User: A tryptophan stands out at this site, on a target helix among methionines and glutamates. The target is an HTH hxlR-type domain-containing protein from Halobacteria.

Target sequence: MCNCDTPMSVEANSFADEPTGLADAIDLAKTPSREREENLLTGMSAVIGRKWHPVIVRQLLEGGPSGFSELKEQIDGISGKVLSENLKDLEGHQIVERRTVSTRPHRVEYSLTEPGRELEPMITAMREWGREYLHT

Starting minibinder: SGEDFLLELVAIMENMLSIVEKNPDPKLIKIAKEFIKSFKKFLKKMDVKDKEFKEDLEDMADEFLEKLDKLEQ

Modelled complex:
Amino acid sequence: MCNCDTPMSVEANSFADEPTGLADAIDLAKTPSREREENLLTGMSAVIGRKWHPVIVRQLLEGGPSGFSELKEQIDGISGKVLSENLKDLEGHQIVERRTVSTRPHRVEYSLTEPGRELEPMITAMREWGREYLHT
Amino acid sequence: SGEDFLLELVAIMENMLSIVEKNPDPKLIKIAKEFIKSFKKFLKKMDVKDKEFKEDLEDMADEFLEKLDKLEQ
């Protein structure tokens, strides 16, 4: 069993240089600060395609069907443009569906599809993997 | 595309397998199995036009699970 769990990867480039896998993201997260949290999110984004995809999926899992303004308010730090782009991407991947619930006034709700709801166990497993790998 | 997204999930499974093959930690093996089983459910519910591609991914996931089962022995 490894006595030392130090690949030193804090010299890695910017967030745009996404780690190529979960193991790389976990190695970067050995710094127990904001860098650790950002590195875990970057790894999930590289895997699921965007930094905000996993955040949006989890918000929809926890809160259920939600309007655009509600999601923007609930997800700290996301811009309207970024939220819109991520929702379009998630629709294209069959993860999120968009439904018009009223036309007067115009109201739209976003919710997870059947495949989208199956992402929850995968996201949970990635989180648990990160925690266990860091403690070994 | 949806196929690109699926391939990214496969890359995670490959990384998990590679790590536990080098250092068989029972907790990590269990987590990897849970991820792969969830991937299979996800894949089954997706509308994947390329039927052969979908079948190839299902077979790969089964192969990964078999390898993980052997590591637990």

How does the binder sit?

Reply: Its first two helices lie across a largely hydrophobic patch, running from target His93 past Met122 to that tryptophan, Trp129. Target Glu118 and Glu132 lie along the edge. The structures are computed, and so is every verdict on whether a substitution helps, harms or leaves binding alone.

User: Taking that binder as the baseline, what do F5S, N15Y and F35V do?

Reply: They are predicted to be very damaging. Binder Ser5 hardly reaches target His93, and Val35 loses the phenylalanine's contact with target Met122. Tyr15 gains target Leu40, Leu41 and Met44, but the pose shifts. Shrinking two aromatic side chains probably costs more than the tyrosine adds.

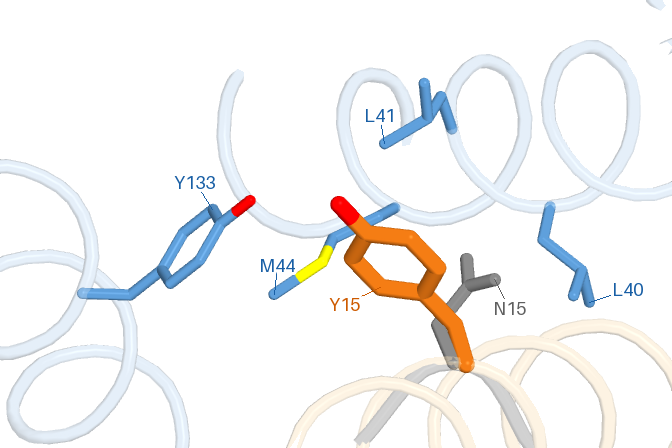
N15Y near target Leu40, Leu41 and Met44, with poses overlaid, the old side chain gray, the new one orange and target residues blue. Here and below, any dashes link polar atoms that lie close in one sampled model; some don't hold up in repeat predictions, and the text doesn't count them.

User: What about L9M, K41D and D47E?

Reply: This design is less likely to bind, by the model. Binder Met9 keeps leucine's contact with target Met122, but the loop's backbone hydrogen bond from position 47 to target Gln94 disappears and the pose moves. Asp41 makes no lasting contact, and its charge may suit the nearby target Glu118 poorly.

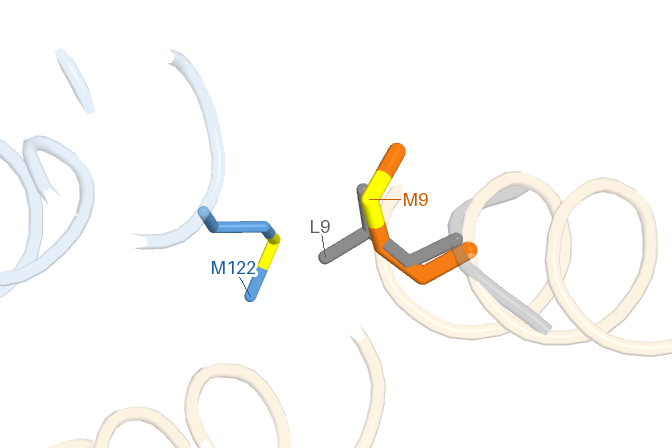
L9M beside target Met122, with poses overlaid.

User: And K27Q, F35N and D47I?

Reply: Predicted binding weakens sharply, and no reliable pose emerges. Binder Phe35 lies against target Met122, Ala125 and Met126 in the baseline, a nonpolar surface that offers asparagine little. That is a plausible cause, though the other substitutions also alter contacting residues.

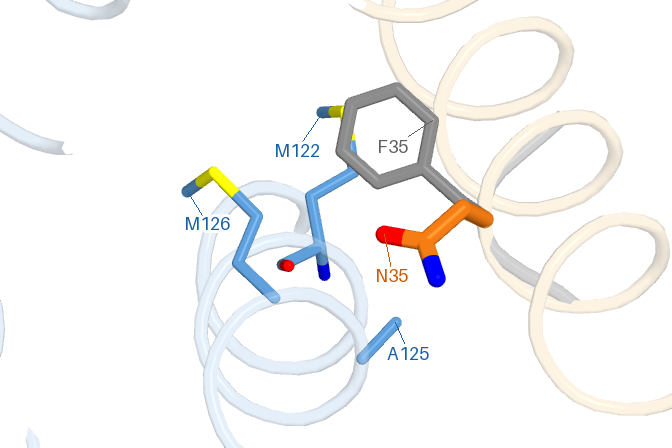
F35N placed on the baseline pose, near target Met122, Ala125 and Met126.

User: How do G2A, F42M and M60T fare?

Reply: They are predicted to be advantageous, and this design becomes the baseline. Binder Ala2 rests on target Gln94, a contact glycine lacks. Met42 gives up target Ile95 but keeps Pro115, Glu118, Leu119 and Met122, while binder Phe5 picks up Ile95. Thr60, in the third helix, has no stable target contact. Flexible methionine may fit more easily than a ring, but the credit cannot be divided.

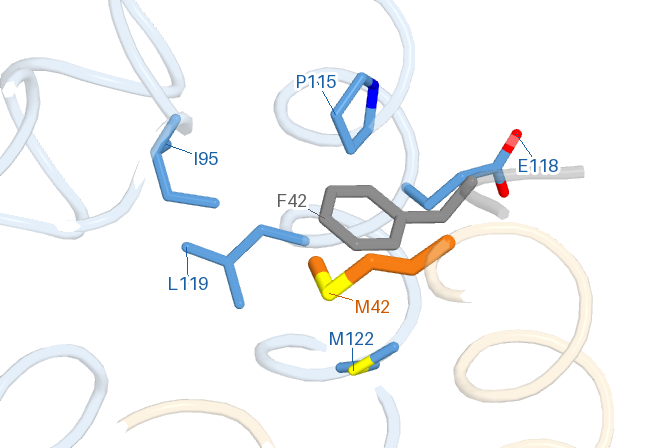
F42M among target Ile95, Pro115, Glu118, Leu119 and Met122.

User: From there, what happens with A11M, F39L and M42A?

Reply: The design is far less likely to bind, by the model, which cannot place it with confidence. Binder position 11 has no regular contact and Phe39 only grazes target Met122. The likeliest problem is Ala42, too short to fill methionine's place between target Pro115 and Met122.

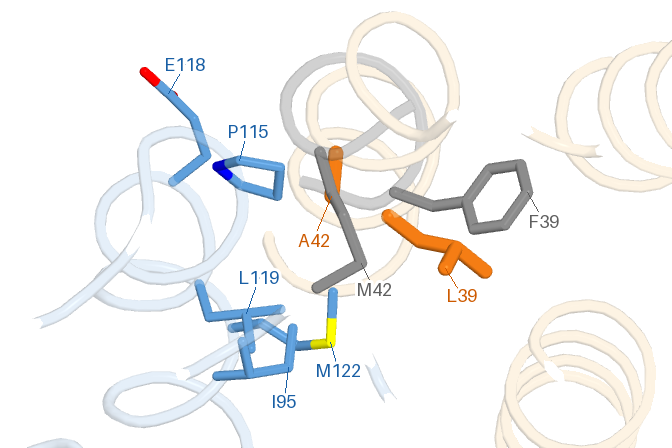
M42A and F39L near target Pro115, Leu119 and Met122.

User: What of N15Q, A32L and F35M?

Reply: These are predicted to be tolerated, with no clear gain, so the baseline stays. Binder Met35 keeps all three of phenylalanine's target partners, suggesting that a ring is not essential. Leu32 reaches further onto target Trp129, and Gln15 adds a hydrogen bond to the backbone of target Leu40.

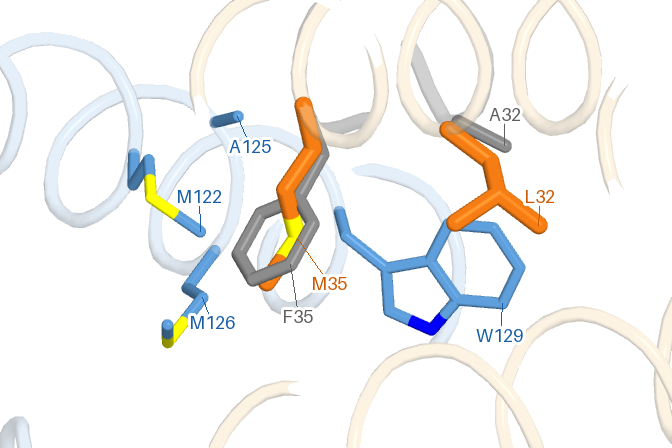
F35M and A32L beside target Met122, Ala125, Met126 and Trp129.

User: Suppose the substitutions are A2G, I19T and M42F.

Reply: They are predicted to weaken binding. Binder Gly2 loses target Gln94, and Phe42 regains Ile95. In the first helix, Thr19 retains target Trp129 and Tyr133 but loses Glu37, and offers those rings less nonpolar surface than isoleucine. The two reversions are not separated from its effect.

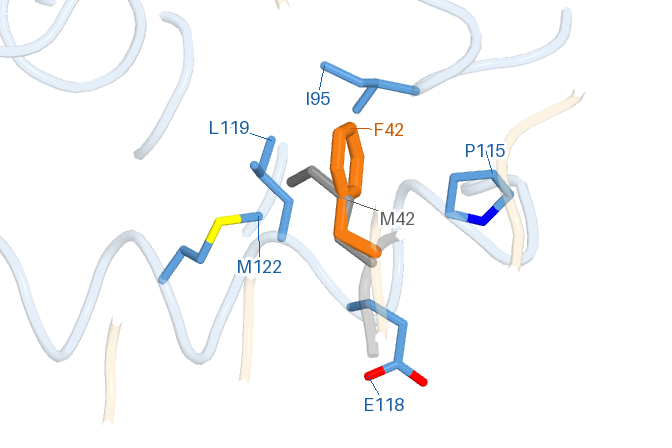
M42F among target Ile95, Pro115, Leu119 and Met122.

User: What comes of A11I, L28W and F35I?

Reply: The predicted damage is large. Binder Ile11 finds no steady partner, and Trp28 meets the same target residues as leucine: Trp129, Glu132 and Tyr133. Ile35, like valine earlier, loses target Met122. Side chains that branch close to the backbone may lack the reach needed here.

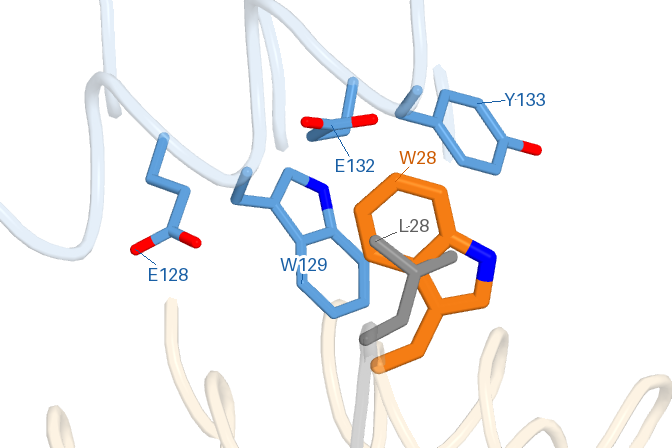
L28W beside target Trp129, Glu132 and Tyr133.

User: And F5K, E14D and F35Y?

Reply: Binding is predicted to weaken greatly, with no dependable pose. Binder Glu14 has no steady contact to lose. However, lysine puts a charge where Phe5 meets target His93, Ile95 and Leu119, and Tyr35 brings a hydroxyl to the methionine patch. Either could be costly to bury.

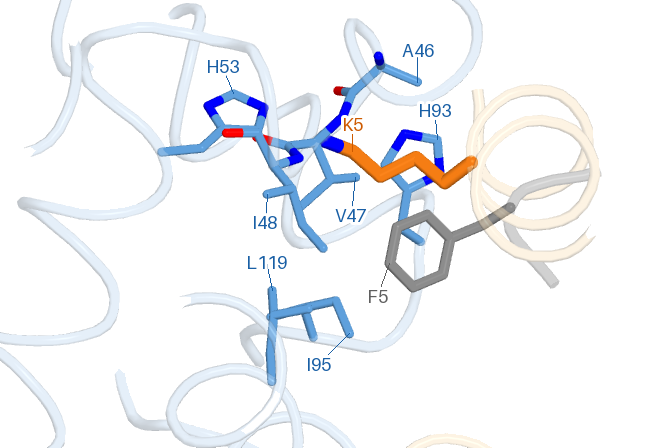
F5K placed on the baseline pose, near target His93, Ile95 and Leu119.

User: How about A2P, I19T and M46D?

Reply: The model makes this design less likely to bind. Binder Pro2 keeps target Gln94, and Thr19 again loses Glu37. In the loop, Asp46 trades methionine's contact with target Pro115 for probable repulsion from Glu118. The pose shifts, giving binder Glu8 a salt bridge to target Arg50 but taking binder Leu9 and Ser38 off target Met122.

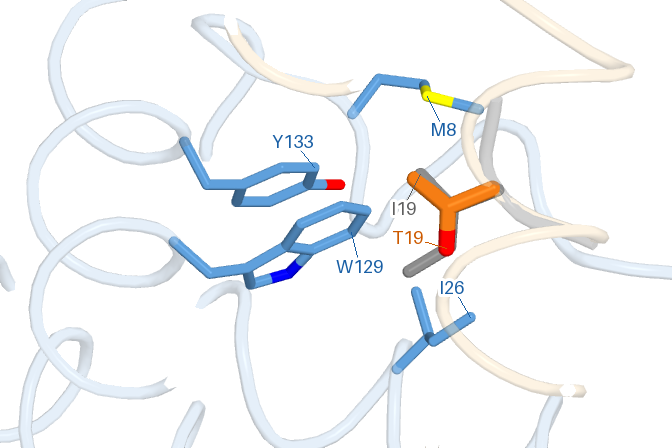
I19T beside target Trp129 and Tyr133, with poses overlaid.

User: What do E14P, K41I and M46K give?

Reply: They are predicted to be severely damaging, and the binder's placement is uncertain. Proline at 14 could disrupt the first helix. Ile41 removes a positive charge beside target Glu118, and Lys46 adds one where methionine touches target Pro115. Any of them could contribute.

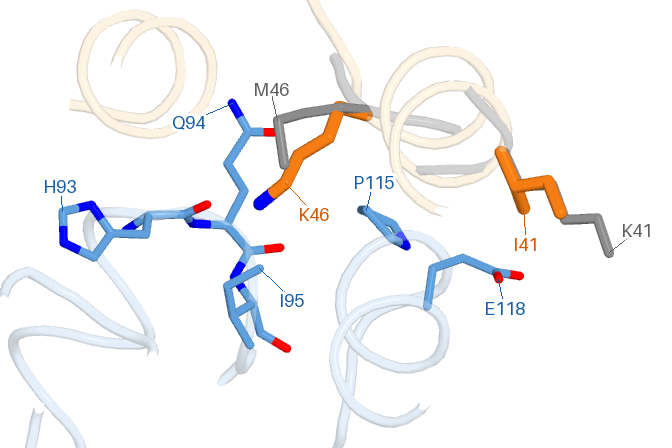
M46K and K41I placed on the baseline pose, near target Pro115 and Glu118.

User: What about E8W, S38L and M42K?

Reply: This design is much less likely to bind, by the model. Binder Trp8 gains target Val47, His53 and Pro54, and Leu38 keeps serine's partners, Pro121 and Met122. Lys42 forms a salt bridge with target Glu118 and a hydrogen bond to Pro115's backbone, yet also lies against nonpolar Leu119 and Met122. The pose shifts, perhaps reflecting that partly buried charge or the added bulk.

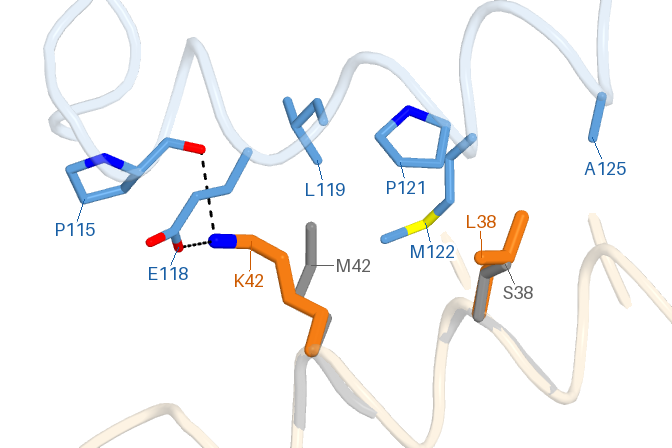
M42K and S38L near target Glu118, Leu119, Pro121 and Met122, with poses overlaid.

User: And D25Y, K27H and M46H?

Reply: A steep fall in binding is predicted, without a trustworthy pose. Binder Asp25 has no steady contact, Lys27 lies against target Glu132, and Met46 against Pro115. Histidines may replace those long, flexible side chains poorly, but the cause is unresolved.

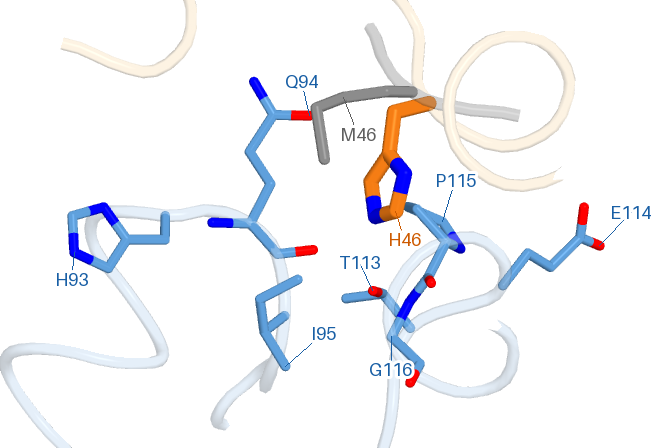
M46H placed on the baseline pose, near target Gln94 and Pro115.

User: How do E8S, K27F and I31A turn out?

Reply: They are predicted to be damaging. Binder Ser8 only brushes target Val47, and Phe27 still touches Glu132 but without a complementary charge. In the second helix, Ala31 keeps target Glu128 and Trp129 while losing Ala125 and Glu132, which probably loosens the packing.

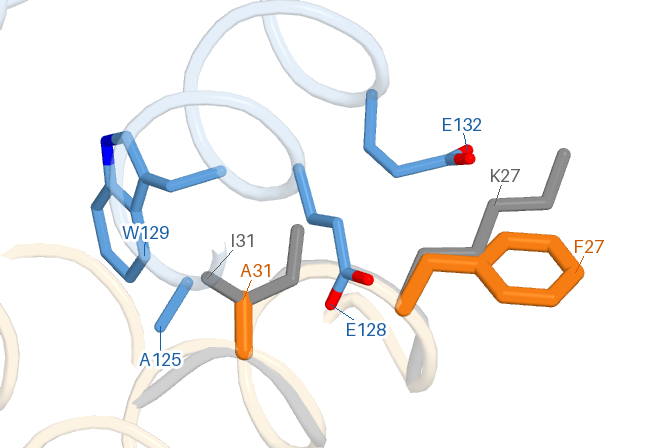
I31A and K27F near target Ala125, Trp129 and Glu132, with poses overlaid.

User: What happens with F5L, S38A and K41R?

Reply: Together they are predicted to strengthen binding, and they carry forward into a new baseline. Binder Leu5 keeps target His93 and Ile95, exchanging Leu119 for Val47. Ala38 meets target Pro121 and Met122 as serine does, but without a hydroxyl to bury. Arg41 makes a salt bridge to target Glu118 that lysine does not. Each is plausibly helpful, though none is tested alone.

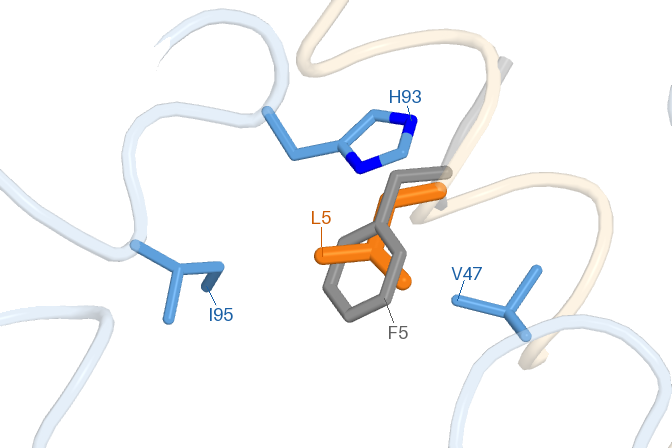
F5L beside target Val47, His93 and Ile95, with poses overlaid.

User: On that baseline, what do N15W, K27R and I31M do?

Reply: They make binding far less likely, by the model. Binder Trp15 extends beyond target Leu40 to Met44 and Trp129, Arg27 gains a salt bridge to Glu132, and Met31 loses Ala125. The contacts do not readily explain so large a drop, although the earlier design with an aromatic residue at 15 also fares badly.

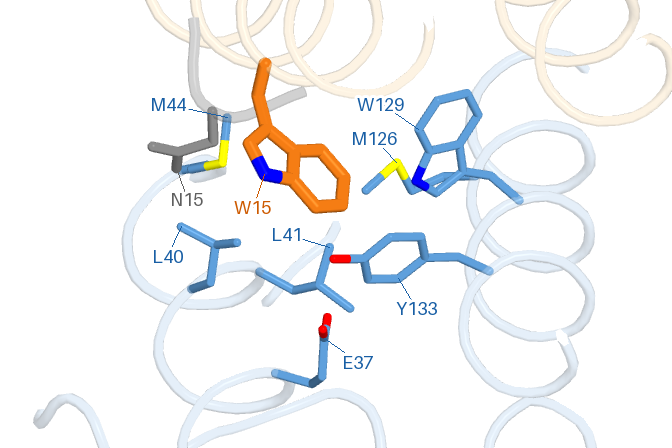
N15W among target Leu40, Met44 and Trp129.

User: And V10L, A11G and N15S?

Reply: Predicted binding is essentially unchanged, so the baseline stands. Binder Leu10 reaches target Ile26, while Ser15, leaving Leu40, and the backbone of Gly11 hydrogen-bond to target Arg36. Binder Glu14 also pairs with Arg36. These contacts outside the main patch bring no evident net benefit.

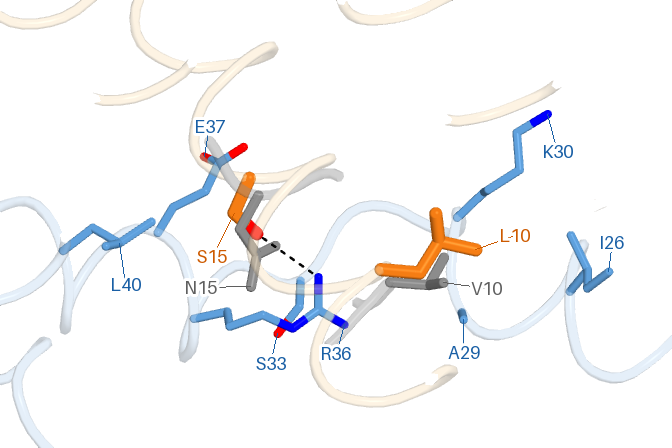
N15S and V10L near target Ile26, Arg36 and Leu40.

User: What about A2K, L5I and L28I?

Reply: They are predicted to be highly damaging, leaving no credible pose. Lysine replaces the small binder residue against target Gln94. The isoleucines preserve hydrophobicity but move the branch point, which may spoil the fit against target Val47, His93 and Ile95 at position 5, or Trp129 and Tyr133 at 28.

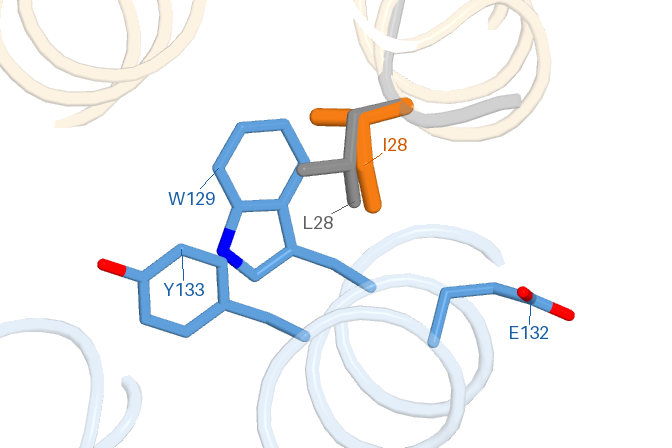
L28I placed on the baseline pose, near target Trp129, Glu132 and Tyr133.

User: Which design comes out best overall?

Reply: The one carrying G2A, F5L, S38A, K41R, F42M and M60T. It is predicted to bind more strongly than the starting binder, with a confidently modelled interface.

Its sequence: SAEDLLLELVAIMENMLSIVEKNPDPKLIKIAKEFIKAFKRMLKKMDVKDKEFKEDLEDTADEFLEKLDKLEQ

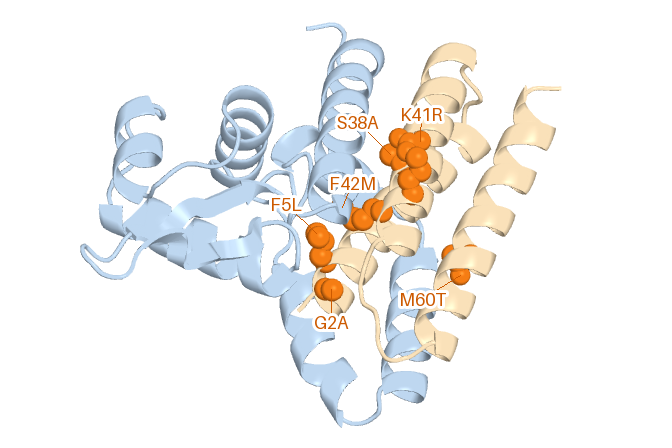
The final complex, with the target pale blue, the binder pale orange and the side chains that differ from the start as orange spheres.

User: So what does this target want from a binder?

Reply: The predictions favor a continuous, closely fitting hydrophobic face. Around target Met122 and Met126, that means phenylalanine or methionine at binder position 35, methionine at 42 and alanine at 38, supported by Leu9 and Ile12. Binder Met16, Ile19, Val20, Leu28 and Ile31 cover target Trp129. At the other end, binder Ala2 and Leu5 meet the target's 93 to 95 stretch, with the loop's Met46 on target Pro115 and Asp47 bonded through the backbone to Gln94. Positive charge suits the edge, where binder Arg41 and Lys45 pair with target Glu118.

Since substitutions always come in groups, the cautions are inferences. The predictions disfavor polar or charged side chains at binder positions 5, 35 and 42, valine or isoleucine at 35, smaller residues at 19, 31 and 42, large aromatics at 15, replacing Met46 with a polar residue, and acids near target Glu118. They favor preserving the central fit over collecting extra contacts around it.